Mutations in a minibinder designed against ribose 5-phosphate isomerase A

The target is ribose 5-phosphate isomerase A from Salimicrobium, an enzyme that interconverts ribose 5-phosphate and ribulose 5-phosphate. The site considered here comprises helices and loops in its N-terminal region. All structures and changes in binding are computed predictions, not measurements.

Target sequence: MMNHKQKAAEAALSYVKDGMTIGLGSGSTAEAFIHMLAGRDVIGVASSRKTEKLAASIGIPLKETDEIDVAVDGTDAIDASLNLVKGGGGSLVREKIVGRQAREYIIIAGEEKWRNTLDGETIPVEVVPFLFQGTKKLIDEIGGASSLRCDGKGDPFVTDNGNRILDVYQVQGVRAFHEEVIRLPGVVDTGVFPELADAVILAGDTVRTERRHKL

The 63-residue binder has two helices joined by a loop and starts without a reliably predicted position on the target. Each step mutates the baseline, meaning the best design so far.

Starting binder sequence: MEEEAEKLYEKYRELYGETAQKLLELMQKNDDGIDSEEYKELLEEFIKPAKKLREIEKELARQ

Structure prediction before any mutation:
Amino acid sequence: MMNHKQKAAEAALSYVKDGMTIGLGSGSTAEAFIHMLAGRDVIGVASSRKTEKLAASIGIPLKETDEIDVAVDGTDAIDASLNLVKGGGGSLVREKIVGRQAREYIIIAGEEKWRNTLDGETIPVEVVPFLFQGTKKLIDEIGGASSLRCDGKGDPFVTDNGNRILDVYQVQGVRAFHEEVIRLPGVVDTGVFPELADAVILAGDTVRTERRHKL
Amino acid sequence: MEEEAEKLYEKYRELYGETAQKLLELMQKNDDGIDSEEYKELLEEFIKPAKKLREIEKELARQ
């Protein structure tokens, strides 16, 4: 019997056709989708080194290309306007690049990721390591308390890009926070993905798709 | 023949779902989950049925 992650991932297969280039997300829901691509005639574009390794192990050919037909990824939180919070796994920058390049950016999630508001979320911010304590002070002035992300050994977490992550807690006004913070020297990007997703597949007792309204 | 293919499809889809869940559990359990011998062995057992399922799907779609 499939869980919510597997149901959402299976539904996303309806967007996949032979010969497509597929943007491959990161995290457990995206990984379920990637396993489901086994034996399919597709080319992958990975959003992290972990995803690259998974795709290779399954036999999905990989390319570094901006010609992406569909990208499929998970999320940490999502609201009614399809704004996302991502980056719990540390791959937010590459995930955003891949999602931005795709003709269709599809988010897959269990229904528990749905939010009435993104206020109060922890927002990851990827920062260049050079003088990052100064960058942290500026971020804290905007969003409040943050901490340097560490790995399981207590060392600073290092992104696939060679950068650090600051986790900013209890952020209010998530869109405004994002827009101010990305202007700061030393900030690469935040975990806020404003209106980037074209559709969300939410799995609960049933599976439903919400498309972003556009004309 | 087509009834047998559909029955075979459902058999492999059920096996696929169970095996896929186990693969995900192995990946999430350990930081090096993809590198583990248990994951690698299970993946090899998963890939062949997955490819077979895709072949069956293509056969059914031609009809």

In step 1, R13M+K58N is expected to weaken the complex. Each binder helix loses a positive charge, but neither design docks convincingly, so contacts cannot explain the result.

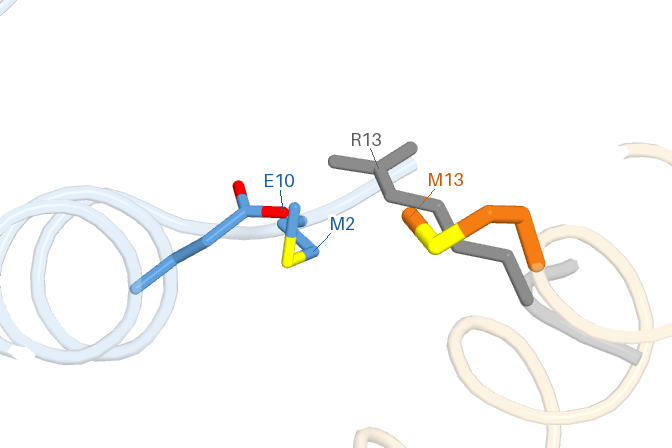
Binder mutation R13M is shown with the old side chain in gray, the new one in orange and target residues M2 and E10 in blue. These views use one predicted model apiece and draw its polar contacts as dashes; the text counts only contacts that most of the models share.

After Y39F in step 2, the modelled interface is plausibly less stable. The mutation removes a hydroxyl from binder helix 2. With placement still uncertain, no lost partner can be identified.

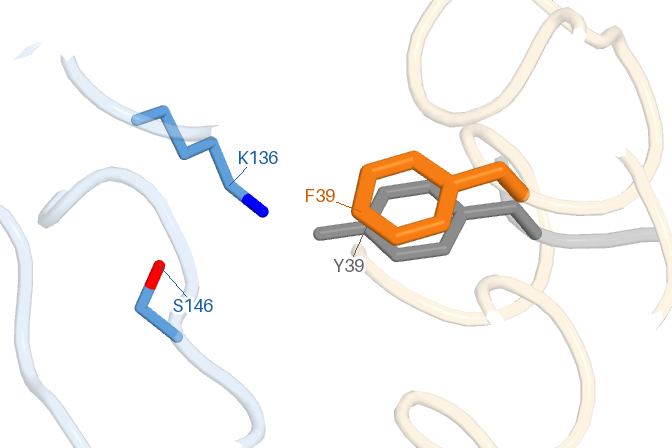
Y39F is shown near target K136 and S146, with the old binder laid onto the new pose.

Step 3, Y39S+K51N, reads as a probable loss in predicted affinity. Two large side chains on helix 2 become smaller polar ones, again without a dependable structure to interpret. The starting design remains the baseline.

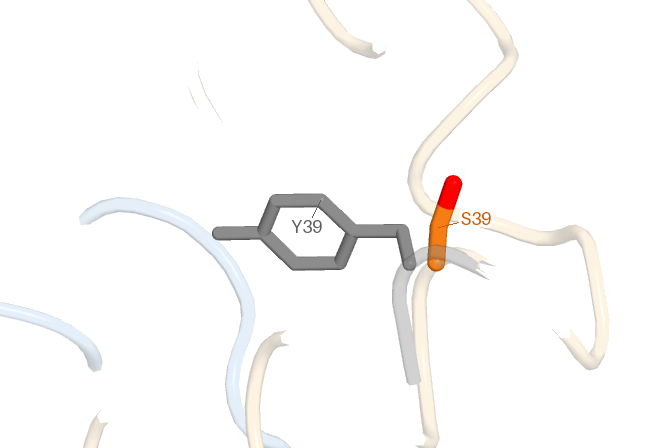
Y39S is shown with the old binder laid onto the new pose and no target residue close enough to draw.

With Y16W in step 4, predicted binding rises. The binder now takes a defined position, with W16 on helix 1 resting against target M2, E10, L13 and M36. The larger indole ring probably covers this mostly nonpolar patch better than tyrosine can. Y16W enters the baseline.

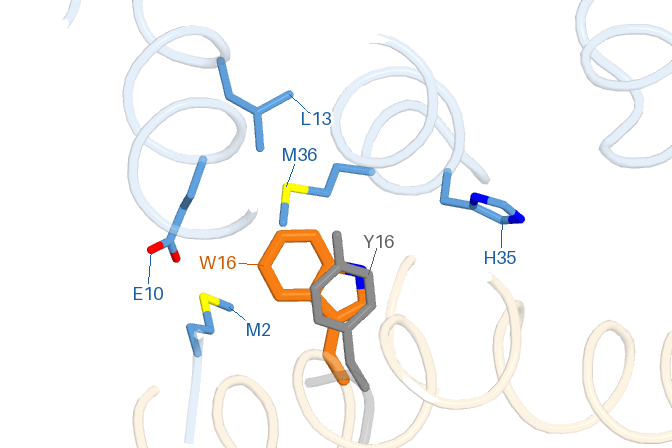
Y16W is shown among target M2, E10, L13, H35 and M36.

For I34F in step 5, the model expects binding to fall. In the baseline, binder loop residue I34 lies against target K53 and L54, whereas the variant has no clear placement. The aromatic ring may be too bulky for this spot, and I34 stays.

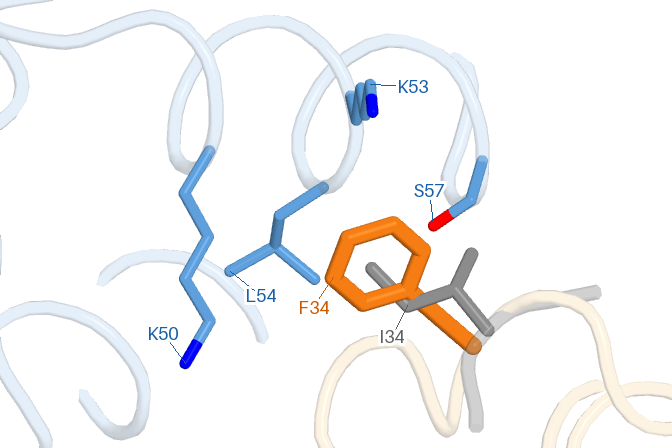
I34F is shown beside target K50, K53, L54 and S57.

In step 6, L24K is expected to weaken the complex greatly. L24 on binder helix 1 contacts target E31, A32 and H35, and with lysine the docking becomes uncertain. Despite the nearby glutamate, burying a charge probably costs more than any ion pair returns. L24 is retained.

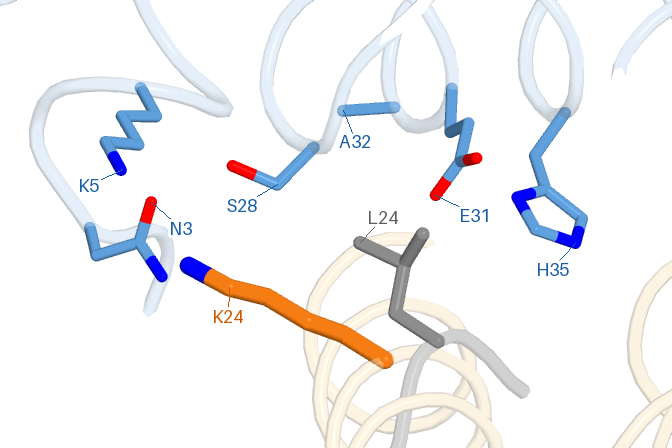
L24K is shown with target N3, K5, S28, E31, A32 and H35.

After R13A+A50S in step 7, the predicted interface is plausibly less stable. Binder R13 lies against target M2 and E10 and forms a salt bridge with the latter, while binder A50 meets target A38. The variant cannot be placed reliably and is dropped. Losing the arginine contacts, adding a hydroxyl at a nonpolar contact, or both could be responsible.

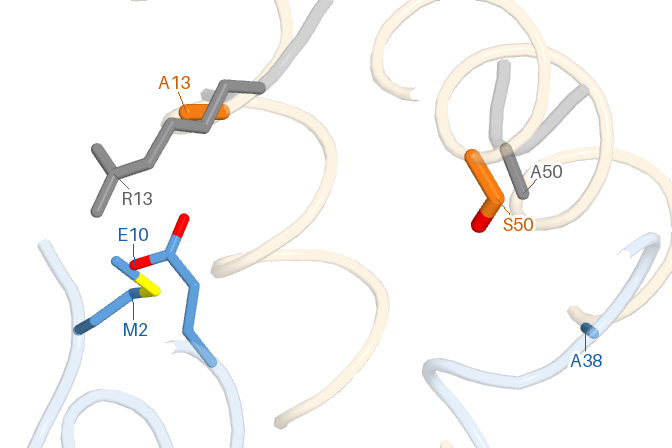
R13A+A50S is shown with target M2, E10 and A38.

Step 8, L43D, probably brings a large loss in predicted affinity. L43 on binder helix 2 makes a hydrophobic contact with target I58, and the variant has no settled binding mode. Aspartate would likely shed water here without gaining a compensating partner. The baseline keeps L43.

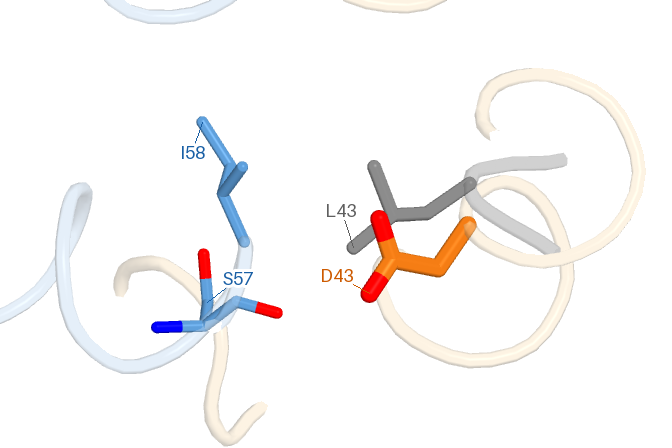
L43D is shown near target S57 and I58, with the variant laid onto the earlier design's pose.

With W16K in step 9, computed binding drops. The ring that spans target M2, E10, L13 and M36 is removed, and the defined docking goes with it. A narrow, charged chain is probably a poor substitute, which supports W16 as an anchor. It stays in the baseline.

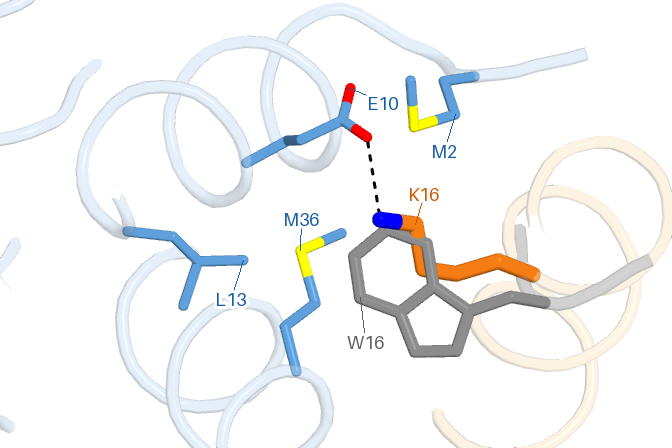
W16K is shown among target M2, E10, L13 and M36.

For L23E in step 10, the model expects binding to fall sharply. Binder L23 leans on target H35, while the variant yields no trustworthy arrangement. Glutamate can pair with histidine, but this position appears to need a nonpolar surface against the ring. L23 is kept.

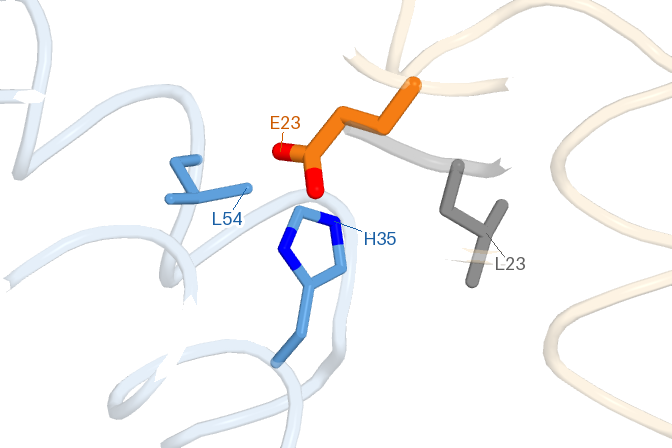
L23E is shown near target H35 and L54, with the variant laid onto the earlier design's pose.

In step 11, G17V is expected to strengthen the complex. A backbone hydrogen bond from binder G17 to target Q6 gives way to packing between V17 and target M2. Binder Q21 exchanges its hydrogen bond to target N3 for bonds to target Q6 and the M1 backbone, and binder L24 loses contact with target H35. The added nonpolar surface may account for the gain, as may replacing a flexible glycine within a helix. G17V is carried forward.

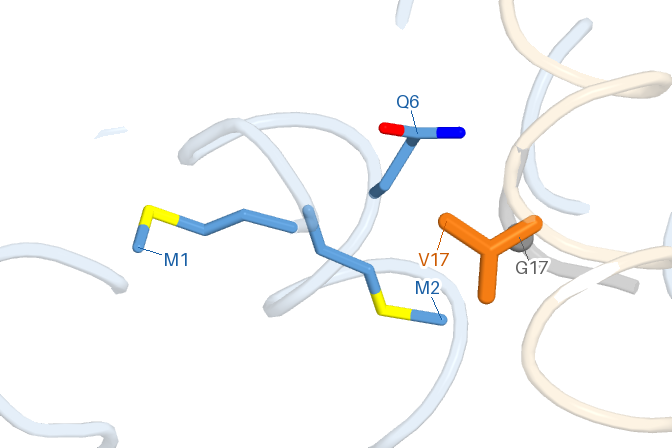
G17V is shown beside target M1, M2 and Q6.

After R13H in step 12, the modelled interface is plausibly more stable. In the current baseline, binder R13 offers only its salt bridge to target E10. H13 instead hydrogen-bonds to E10 and fits against both it and target M2, while the binder backbone at V17 regains the bond to target Q6. A compact polar ring seems to suit this space better than a long charged chain. R13H joins the baseline.

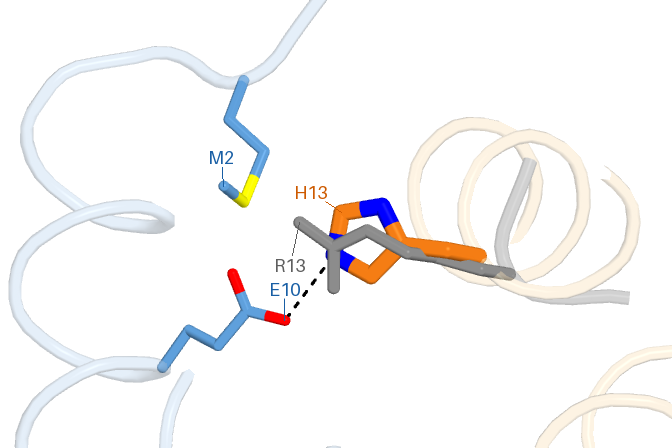
R13H is shown with target M2 and E10.

Step 13, A20I+R54Y, reads as a probable large gain in predicted affinity. Binder A20 only grazes target Q6, whereas I20 reaches target H35 and M36. Binder R54 forms a salt bridge with target D18 but also sits against the like-charged target R40. Y54 contacts both and hydrogen-bonds to D18. Elsewhere, binder I47 and K51 gain contacts with target I58 and G39, respectively, and binder Q21 loses its interactions with target M1 and Q6. Fuller hydrophobic packing and relief of charge repulsion may both contribute, but their shares cannot be separated. Both mutations are kept.

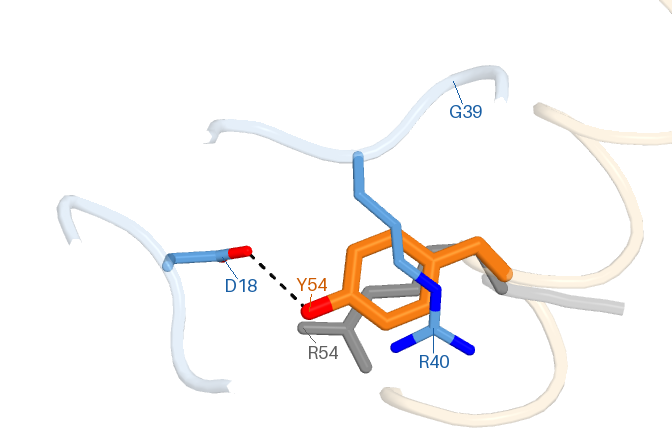
R54Y is shown beside target D18, G39 and R40.

With V17L+I20K in step 14, predicted binding drops steeply. In the baseline, V17 engages target M2 and Q6, and I20 covers target H35 and M36. The variant no longer docks with confidence and is discarded. A charge in place of I20 is a likely cause, although leucine could also fit poorly at binder position 17.

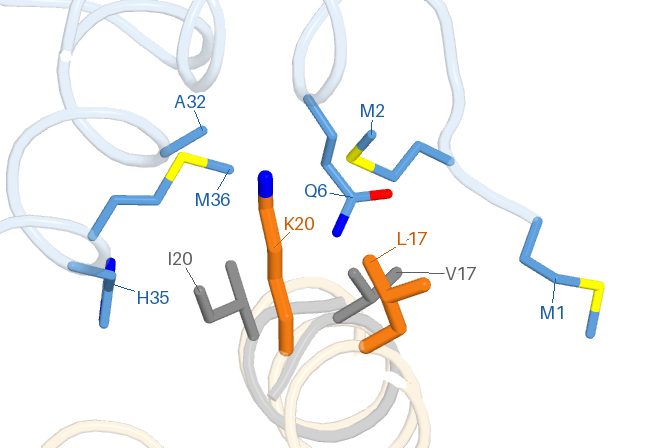
V17L+I20K is shown with target M1, M2, Q6, A32, H35 and M36, with the variant laid onto the earlier design's pose.

For I34V in step 15, the model expects binding to hold about level. Binder V34 preserves the contacts of I34 with target K53 and L54 and adds target S57, without evident benefit. Either branched aliphatic residue appears adequate where phenylalanine does not. The baseline keeps I34.

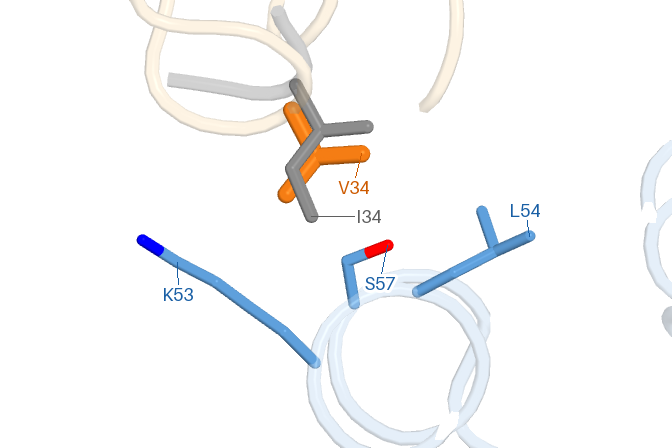
I34V is shown beside target K53, L54 and S57.

The best design overall carries R13H+Y16W+G17V+A20I+R54Y. It has a confidently modelled interface and is predicted to bind far better than the starting design.

Final binder sequence: MEEEAEKLYEKYHELWVETIQKLLELMQKNDDGIDSEEYKELLEEFIKPAKKLYEIEKELARQ

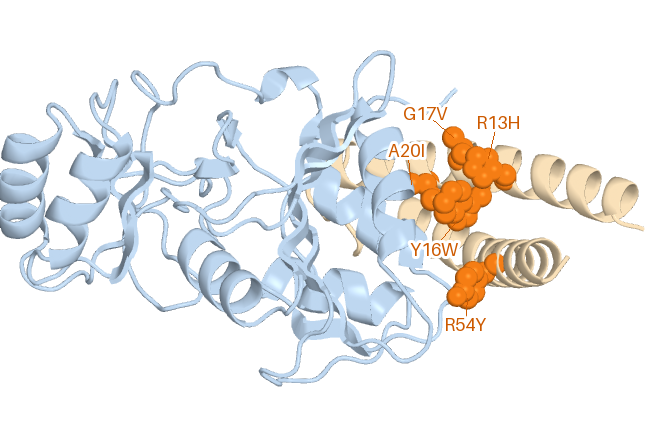
The whole final complex is shown with the target in pale blue, the binder in pale orange and the side chains that differ from the start as orange spheres.

Against this target, the predictions favor a hydrophobic face on binder helix 1. It has a broad aromatic ring at position 16 against target L13 and M36, valine at 17 against target M2, and aliphatic side chains at 20, 23 and 24 over target E31, A32, H35 and M36. Isoleucine or valine at loop position 34 and leucine at 43 on helix 2 extend this surface toward target L54 and I58.

Near the target's charged residues, the favored design uses rings that both pack and hydrogen-bond: H13 against target E10, and Y54 against target D18 and R40, although Y54 and I20 are introduced only together. The modelled complex also has salt bridges from binder D35, E57 and K58 to target K53, R40 and D18, respectively, and a hydrogen bond from binder Y39 to target H35, none of them tested in a docked baseline. The predictions most strongly disfavor charges within the binder's nonpolar face, at 23, 24, 43 and probably 20. They also argue against lysine at 16 and phenylalanine at 34.